Researcher: The target is a STAS domain-containing protein from Cyanobacteriota, possibly just one domain of it, and the site spans helices and neighbouring loops.

Target sequence: MLTKCIEDGPKHVVLDLSKIDFVDSSGLGALVQVAKKAQQASGTLQIVTNARVTQTVKLVRLEQFLALQPSVETAIENIQSAS

Starting minibinder, 94 residues: SFPEFKALIEARGKTAEVMLREAERAARRNPRALRLVGRVRRGARRLTDEQRFHLAYDLYLLAKHIERARSPEVRRVVERFLEEVRRAADRALS

Co-folded model of the target and the binder:
């Protein structure tokens, strides 16, 4: 399930996928679209992942395109350090 | 959009044909998954490009997760995923 954070400034999004069972092709396409829209708004998409989601992203070699984080805290740190 | 997503995946070497072949190899010891791959490959000409790509992708992921599953918990998740892909294939090929 997708969780979005929207602020007044740059459009940063944190999606917590740590509790989902799997990501299929439609879900991964949506993640790519959200990542592109965040980038176009001078922000970033940060994805909180688990072992299965990370494996899925790596199987199709999108780990350099999608920012995968082990926790919400790390995702927030990356947003703050990039500003 | 689907064309942009497909292009990203194909740029990484994963065309529908490649994914179906890799899925077939990875699923070789799971008869249900292997039959499903075969159904999609045999029916591929009746599918739109988008349907075929999504099914190939999902079969590839399913087969790789089946191959790597090590615990009863993960196997139960994989079984749910298999059923979802089967239903999607049924809808697309009907």
């Amino acid at each position: 399930m997708l969780t979005k954070c929207i602020e007044d400034g740059p459009k940063h999004v944190v999606l917590d996928l740590s509790k989902i069972d799997f990501v299929d092709s439609s879900g991964l396409g949506a993640l790519v679209q959200v990542a592109k829209k965040a980038q176009q708004a001078s922000g970033t998409l940060q994805i909180v992942t688990n072992a299965r989601v990370t494996q899925t992203v790596k199987l199709v070699r999108l780990e350099q395109f999608l920012a995968l984080q082990p926790s919400v805290e790390t995702a927030i740190e990356n947003i703050q350090s990039a500003s | 959009s689907f064309p942009e997503f497909k292009a990203l995946i194909e740029a990484r070497g994963k065309t529908a044909e490649v994914m179906l072949r890799e899925a077939e190899r990875a699923a070789r010891r799971n008869p249900r998954a292997l039959r499903l791959v075969g159904r999609v490959r045999r029916g591929a000409r009746r599918l739109t490009d988008e349907q075929r790509f999504h099914l190939a992708y999902d079969l590839y992921l399913l087969a790789k997760h089946i191959e790597r599953a090590r615990s009863p918990e993960v196997r139960r998740v994989v079984e749910r995923f298999l059923e979802e892909v089967r239903r999607a294939a049924d809808r697309a090929l009907s």

How do they meet?

Modeller: The binder's first helix lies against a hydrophobic patch that includes target L28, V32, V60 and L62. Its fourth helix covers target S25, T56 and L59, and its fifth meets the loop carrying target D21 and F22. All structures and binding changes here are computed predictions, not observations.

Researcher: What does V77I do in the binder's fifth helix?

Modeller: It is predicted to be beneficial and gives the new working design. Valine touches target D21, while isoleucine also reaches target R52, so the extra carbon probably improves the fit.

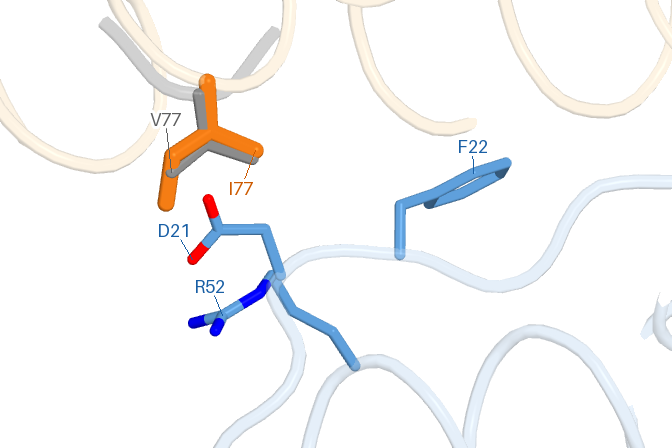
V77I beside target D21, F22 and R52, with the old side chain gray, the new one orange and target residues blue. Throughout, dashed lines are the polar contacts of just the one model drawn; only those that persist from model to model count as bonds in the text.

Researcher: And F5V, in the first helix?

Modeller: That is expected to hurt, so F5 stays. Both side chains contact target L28, G29 and V32, but valine presumably covers them less fully than the ring.

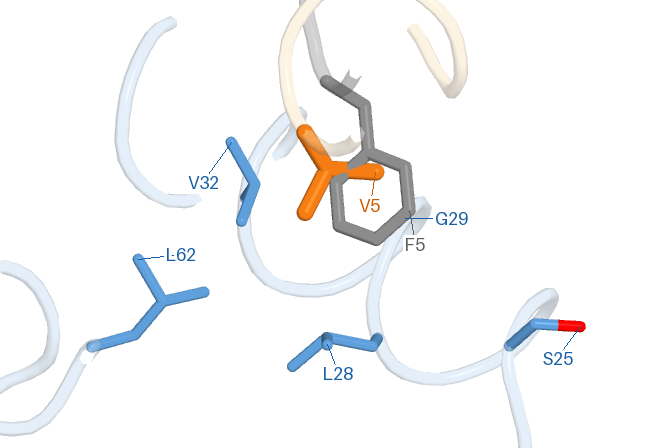
F5V with target S25, L28, G29, V32 and L62.

Researcher: What about a charge, I77E?

Modeller: The mutant is less likely to bind, by the model. Glutamate keeps isoleucine's neighbours, adds target F22 and forms a salt bridge with R52. It also sits near the acidic D21, and repulsion may outweigh the bridge.

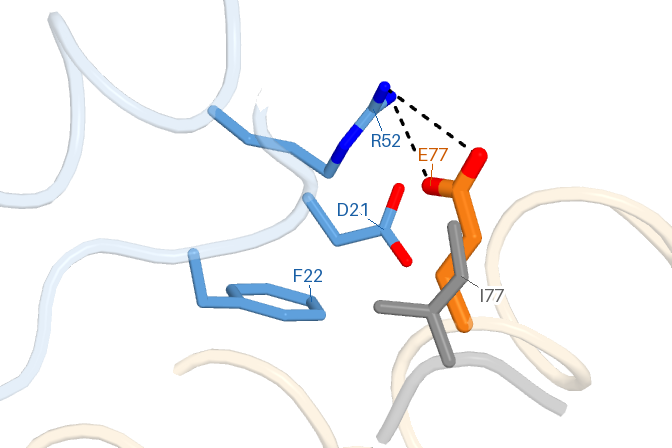
I77E with target D21, F22 and R52.

Researcher: And glutamate a turn earlier, V74E?

Modeller: It is expected to help, and joins V77I in the working design. Neither residue touches the target steadily, and binder H65 loses hydrogen bonds to target Q55 and T56, so the contacts don't explain the gain.

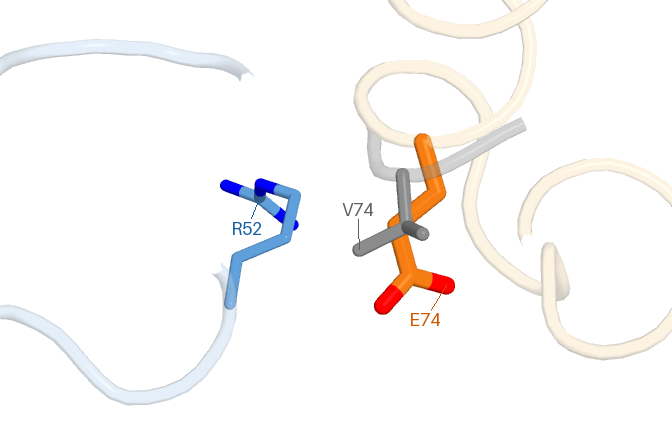
V74E shown with target R52.

Researcher: How does R12F/I77Y fare?

Modeller: It is predicted to be strongly deleterious. Phenylalanine still touches target R61 but cannot make arginine's hydrogen bond to its backbone, and shifts from L62 to F65. Tyrosine trades target D21 for F22. Either mutation could be responsible, and neither is kept.

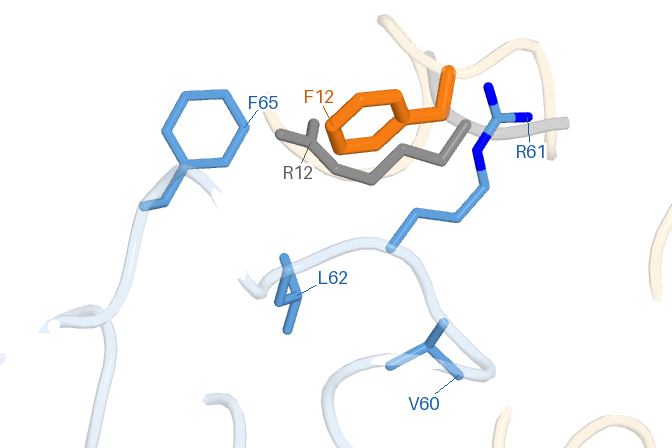
R12F with target V60, R61, L62 and F65.

Researcher: What happens with E4P?

Modeller: Binding becomes less likely, by the model. Glutamate's salt bridge with target K36 disappears, and proline makes no lasting contact in return. It may also disturb the first helix.

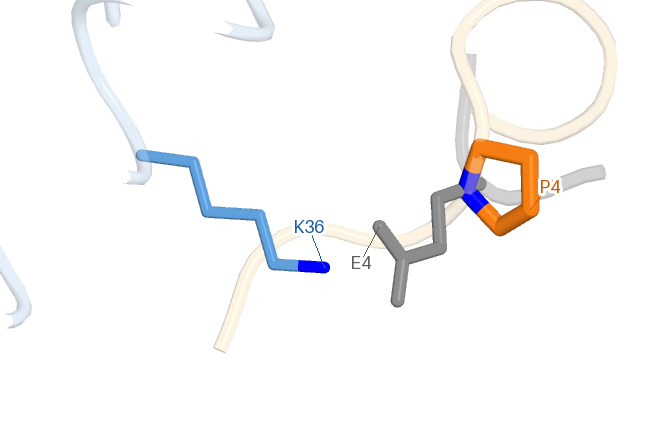
E4P beside target K36.

Researcher: And L8S/E84Q?

Modeller: The pair is expected to hurt. Serine gives up leucine's hydrophobic contacts with target V32, L62 and F65. Glutamine stays against target F22 and replaces a like-charge pairing with D24 by a hydrogen bond. The lost leucine seems the likelier cost, though the pair cannot prove it.

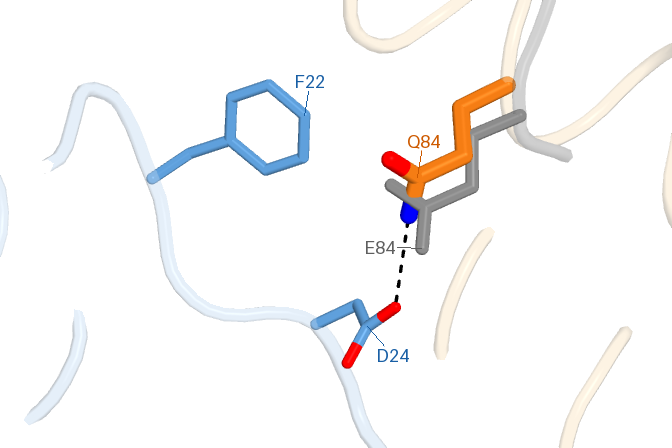
E84Q with target F22 and D24.

Researcher: F81Y adds only a hydroxyl. Does it matter?

Modeller: It is predicted to be deleterious. Either ring rests against target F22 and D24, although binder L61 loses touch with D24 in the mutant. The hydroxyl gains no hydrogen bond to the target and may be awkward to accommodate.

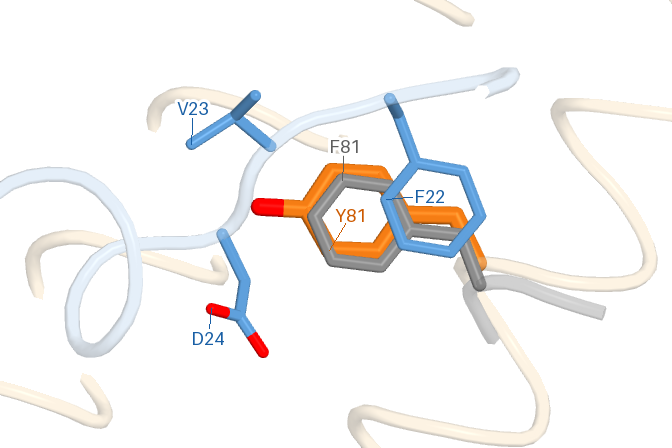
F81Y with target F22, V23 and D24.

Researcher: What about E84H?

Modeller: The prediction is neutral, so the working design keeps E84. Histidine retains the contact with target F22 and hydrogen-bonds to D24, removing a meeting of negative charges. That looks favorable but brings no clear gain.

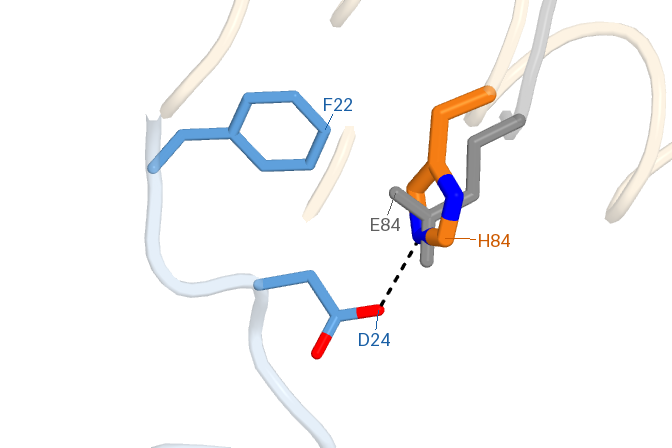
E84H with target F22 and D24.

Researcher: And a smaller side chain, I77A?

Modeller: This mutant is far less likely to bind, by the model. Alanine touches target F22 instead of D21 and R52, while binder L61 and F81 both lose target D24. Isoleucine's bulk probably helps seat this whole region.

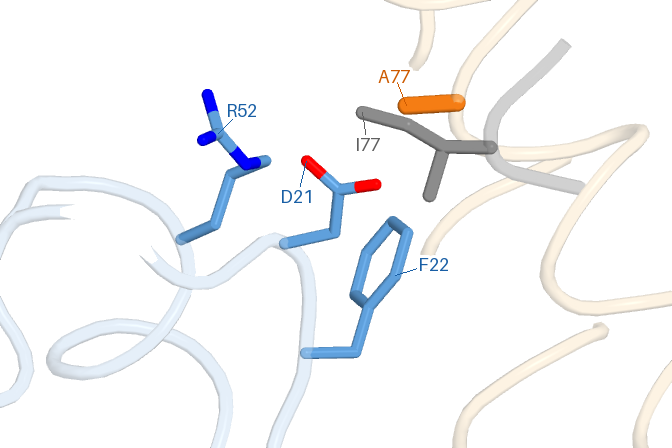
I77A with target D21, F22 and R52.

Researcher: What does K14F do, in the loop after the first helix?

Modeller: It is predicted to be beneficial, making the working design K14F/V74E/V77I. Lysine has no stable partner on the target, whereas phenylalanine reaches target V60. Wider hydrophobic coverage plausibly explains the gain, even though binder Y60 loses target L59.

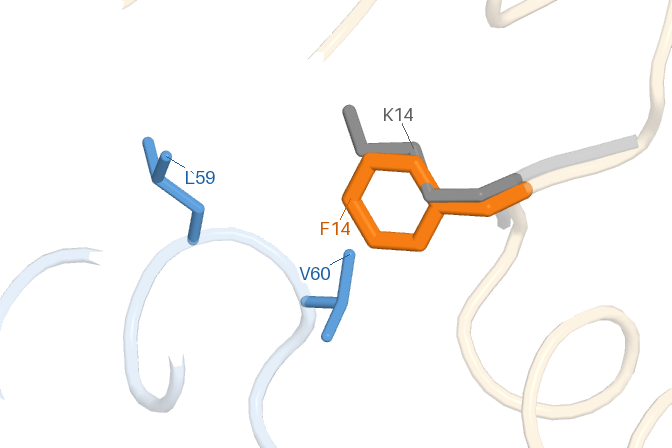
K14F with target L59 and V60.

Researcher: How about R12M/Y57W?

Modeller: Together they are expected to hurt. Methionine hydrogen-bonds to target R61 through its own backbone, but lacks arginine's side-chain bond and its contact with L62. In the fourth helix, tryptophan keeps target S25, L28 and V60 and adds L62, while binder L8 loses V32 and L62. Crowding is possible, but the mutations' effects can't be separated.

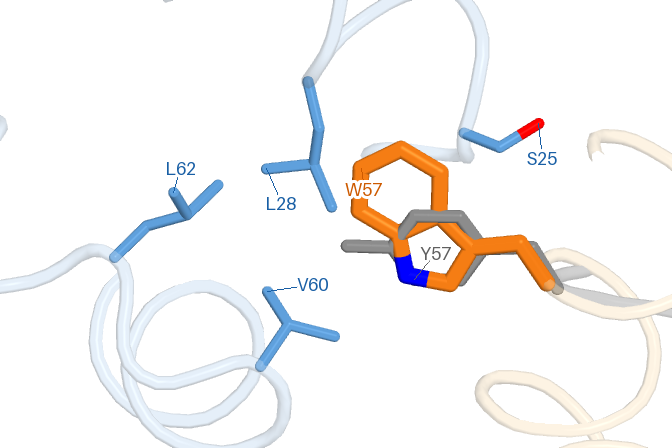
Y57W with target S25, L28, V60 and L62.

Researcher: And F81M?

Modeller: The model makes binding much less likely. Methionine keeps target F22 but loses D24, as does binder L61. Taken with the tyrosine result, this suggests that the spot suits a flat, wholly nonpolar ring.

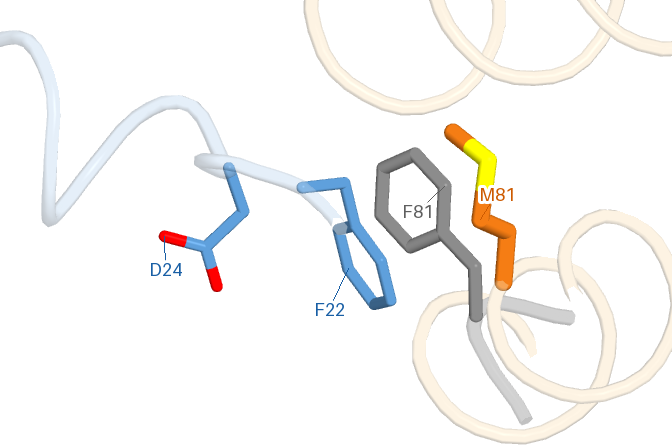
F81M with target F22 and D24.

Researcher: What does E84H do now that F14 is present?

Modeller: It is again predicted to be neutral and is not adopted. As before, histidine stays against target F22 and swaps the like-charge pairing with D24 for a hydrogen bond.

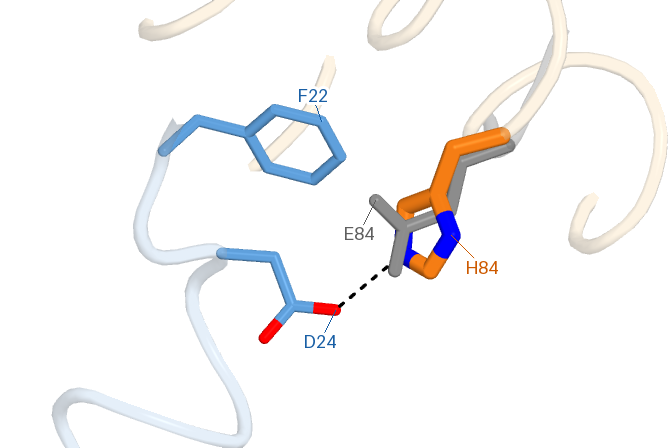
E84H beside target F22 and D24.

Researcher: And I77E on this working design?

Modeller: It is expected to hurt badly. Glutamate bridges to target R52 but loses isoleucine's snug contact with both R52 and D21, and again brings its charge near D21. The salt bridge seems a poor substitute for hydrophobic fit.

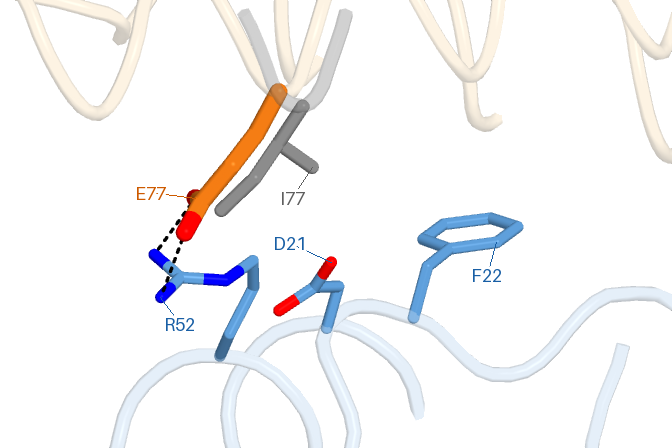
I77E beside target D21, F22 and R52.

Researcher: What about A88K, further along that helix?

Modeller: Binding is about equally likely, by the model, so A88 stays. Alanine has no regular contact, while lysine forms a salt bridge with target D24. The cost of ordering and desolvating lysine may cancel the attraction.

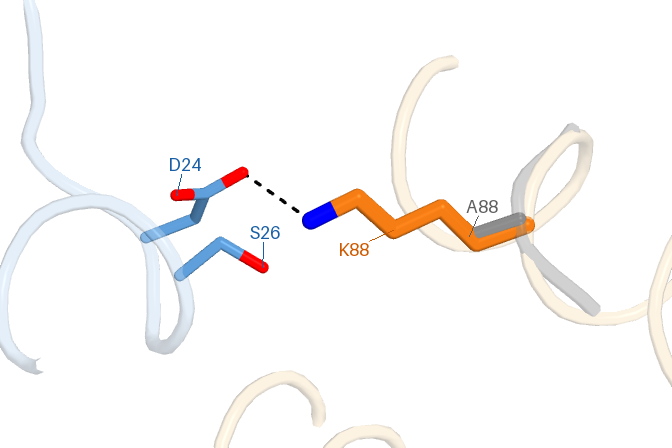
A88K with target D24 and S26.

Researcher: And reversing a charge in the fourth helix, R68E?

Modeller: That is predicted to be neutral and is left out. Arginine only grazes target Q55 and L59, and glutamate hydrogen-bonds to Q55. Such a peripheral bond probably offers little over water.

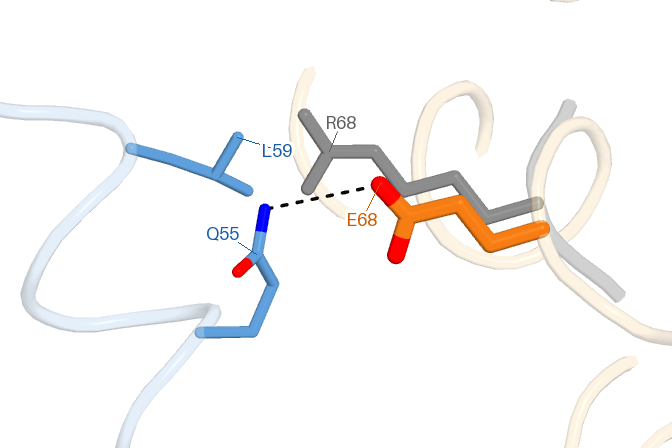
R68E with target Q55 and L59.

Researcher: How does F5K/I77K fare?

Modeller: It is predicted to be severely deleterious. Charges replace the hydrophobic side chains facing target L28, G29 and V32 in one region and D21 and R52 in another. The model cannot place this mutant reliably, so its new contacts are unknown.

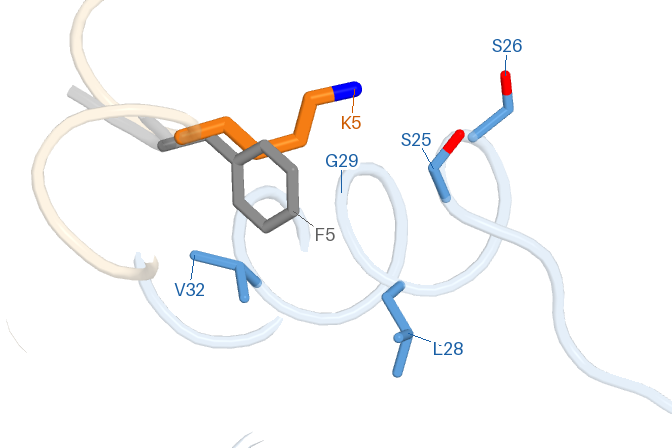
F5K with target S25, S26, L28, G29 and V32.

Researcher: And Y57L/E84H?

Modeller: The pair is expected to help, and both are kept. Leucine retains target S25 but gives up L28 and V60. Histidine lies against target F22 and D24, hydrogen-bonding to the latter. Meanwhile binder I9 gains target V60, and binder R12 and F14 add contacts with R61. Since E84H alone is neutral, the gain appears to need Y57L, alone or in combination. Perhaps the smaller side chain lets the first helix and its loop settle closer.

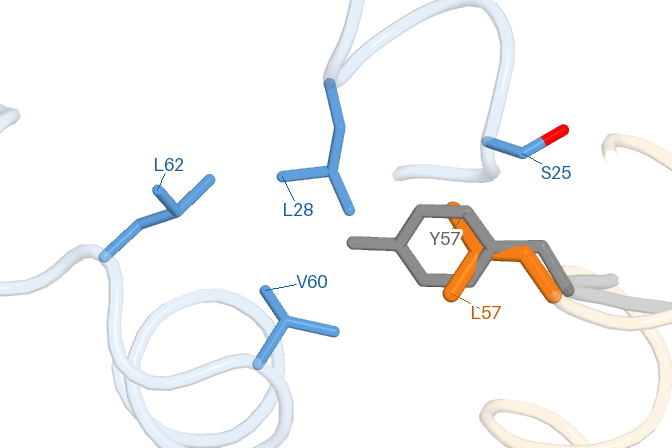
Y57L with target S25, L28, V60 and L62.

Researcher: Which design comes out best overall?

Modeller: K14F/Y57L/V74E/V77I/E84H, which by the model is far more likely to bind than the start and has a confidently predicted interface.

Its sequence: SFPEFKALIEARGFTAEVMLREAERAARRNPRALRLVGRVRRGARRLTDEQRFHLALDLYLLAKHIERARSPEERRIVERFLEHVRRAADRALS

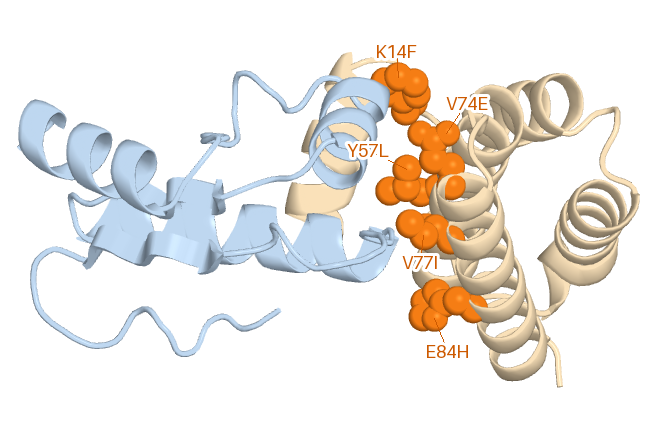
The whole final complex, with the target pale blue, the binder pale orange and side chains that differ from the start as orange spheres.

Researcher: So what does this target want from a binder?

Modeller: The predictions favor broad nonpolar coverage of target L28, V32, V60, L62 and F65, supplied by binder F5, L8, I9 and F14. Alongside, binder E4 pairs with target K36, and binder R12 bonds to the backbone of target R61. In the fourth helix, H54 and D58 hydrogen-bond to target S25, while Y60, L61 and K64 meet target L59, though no mutant tests these.

Against the target loop from D21 to D24, the predictions favor isoleucine at binder position 77 and phenylalanine at 81. They also favor leucine at 57 together with histidine at 84, and glutamate at 74 for unclear reasons. They argue against a small or charged residue at 77, tyrosine or methionine at 81, a smaller side chain at 5 and proline at 4. An added salt bridge or hydrogen bond at 68, 84 or 88 is expected to do little by itself.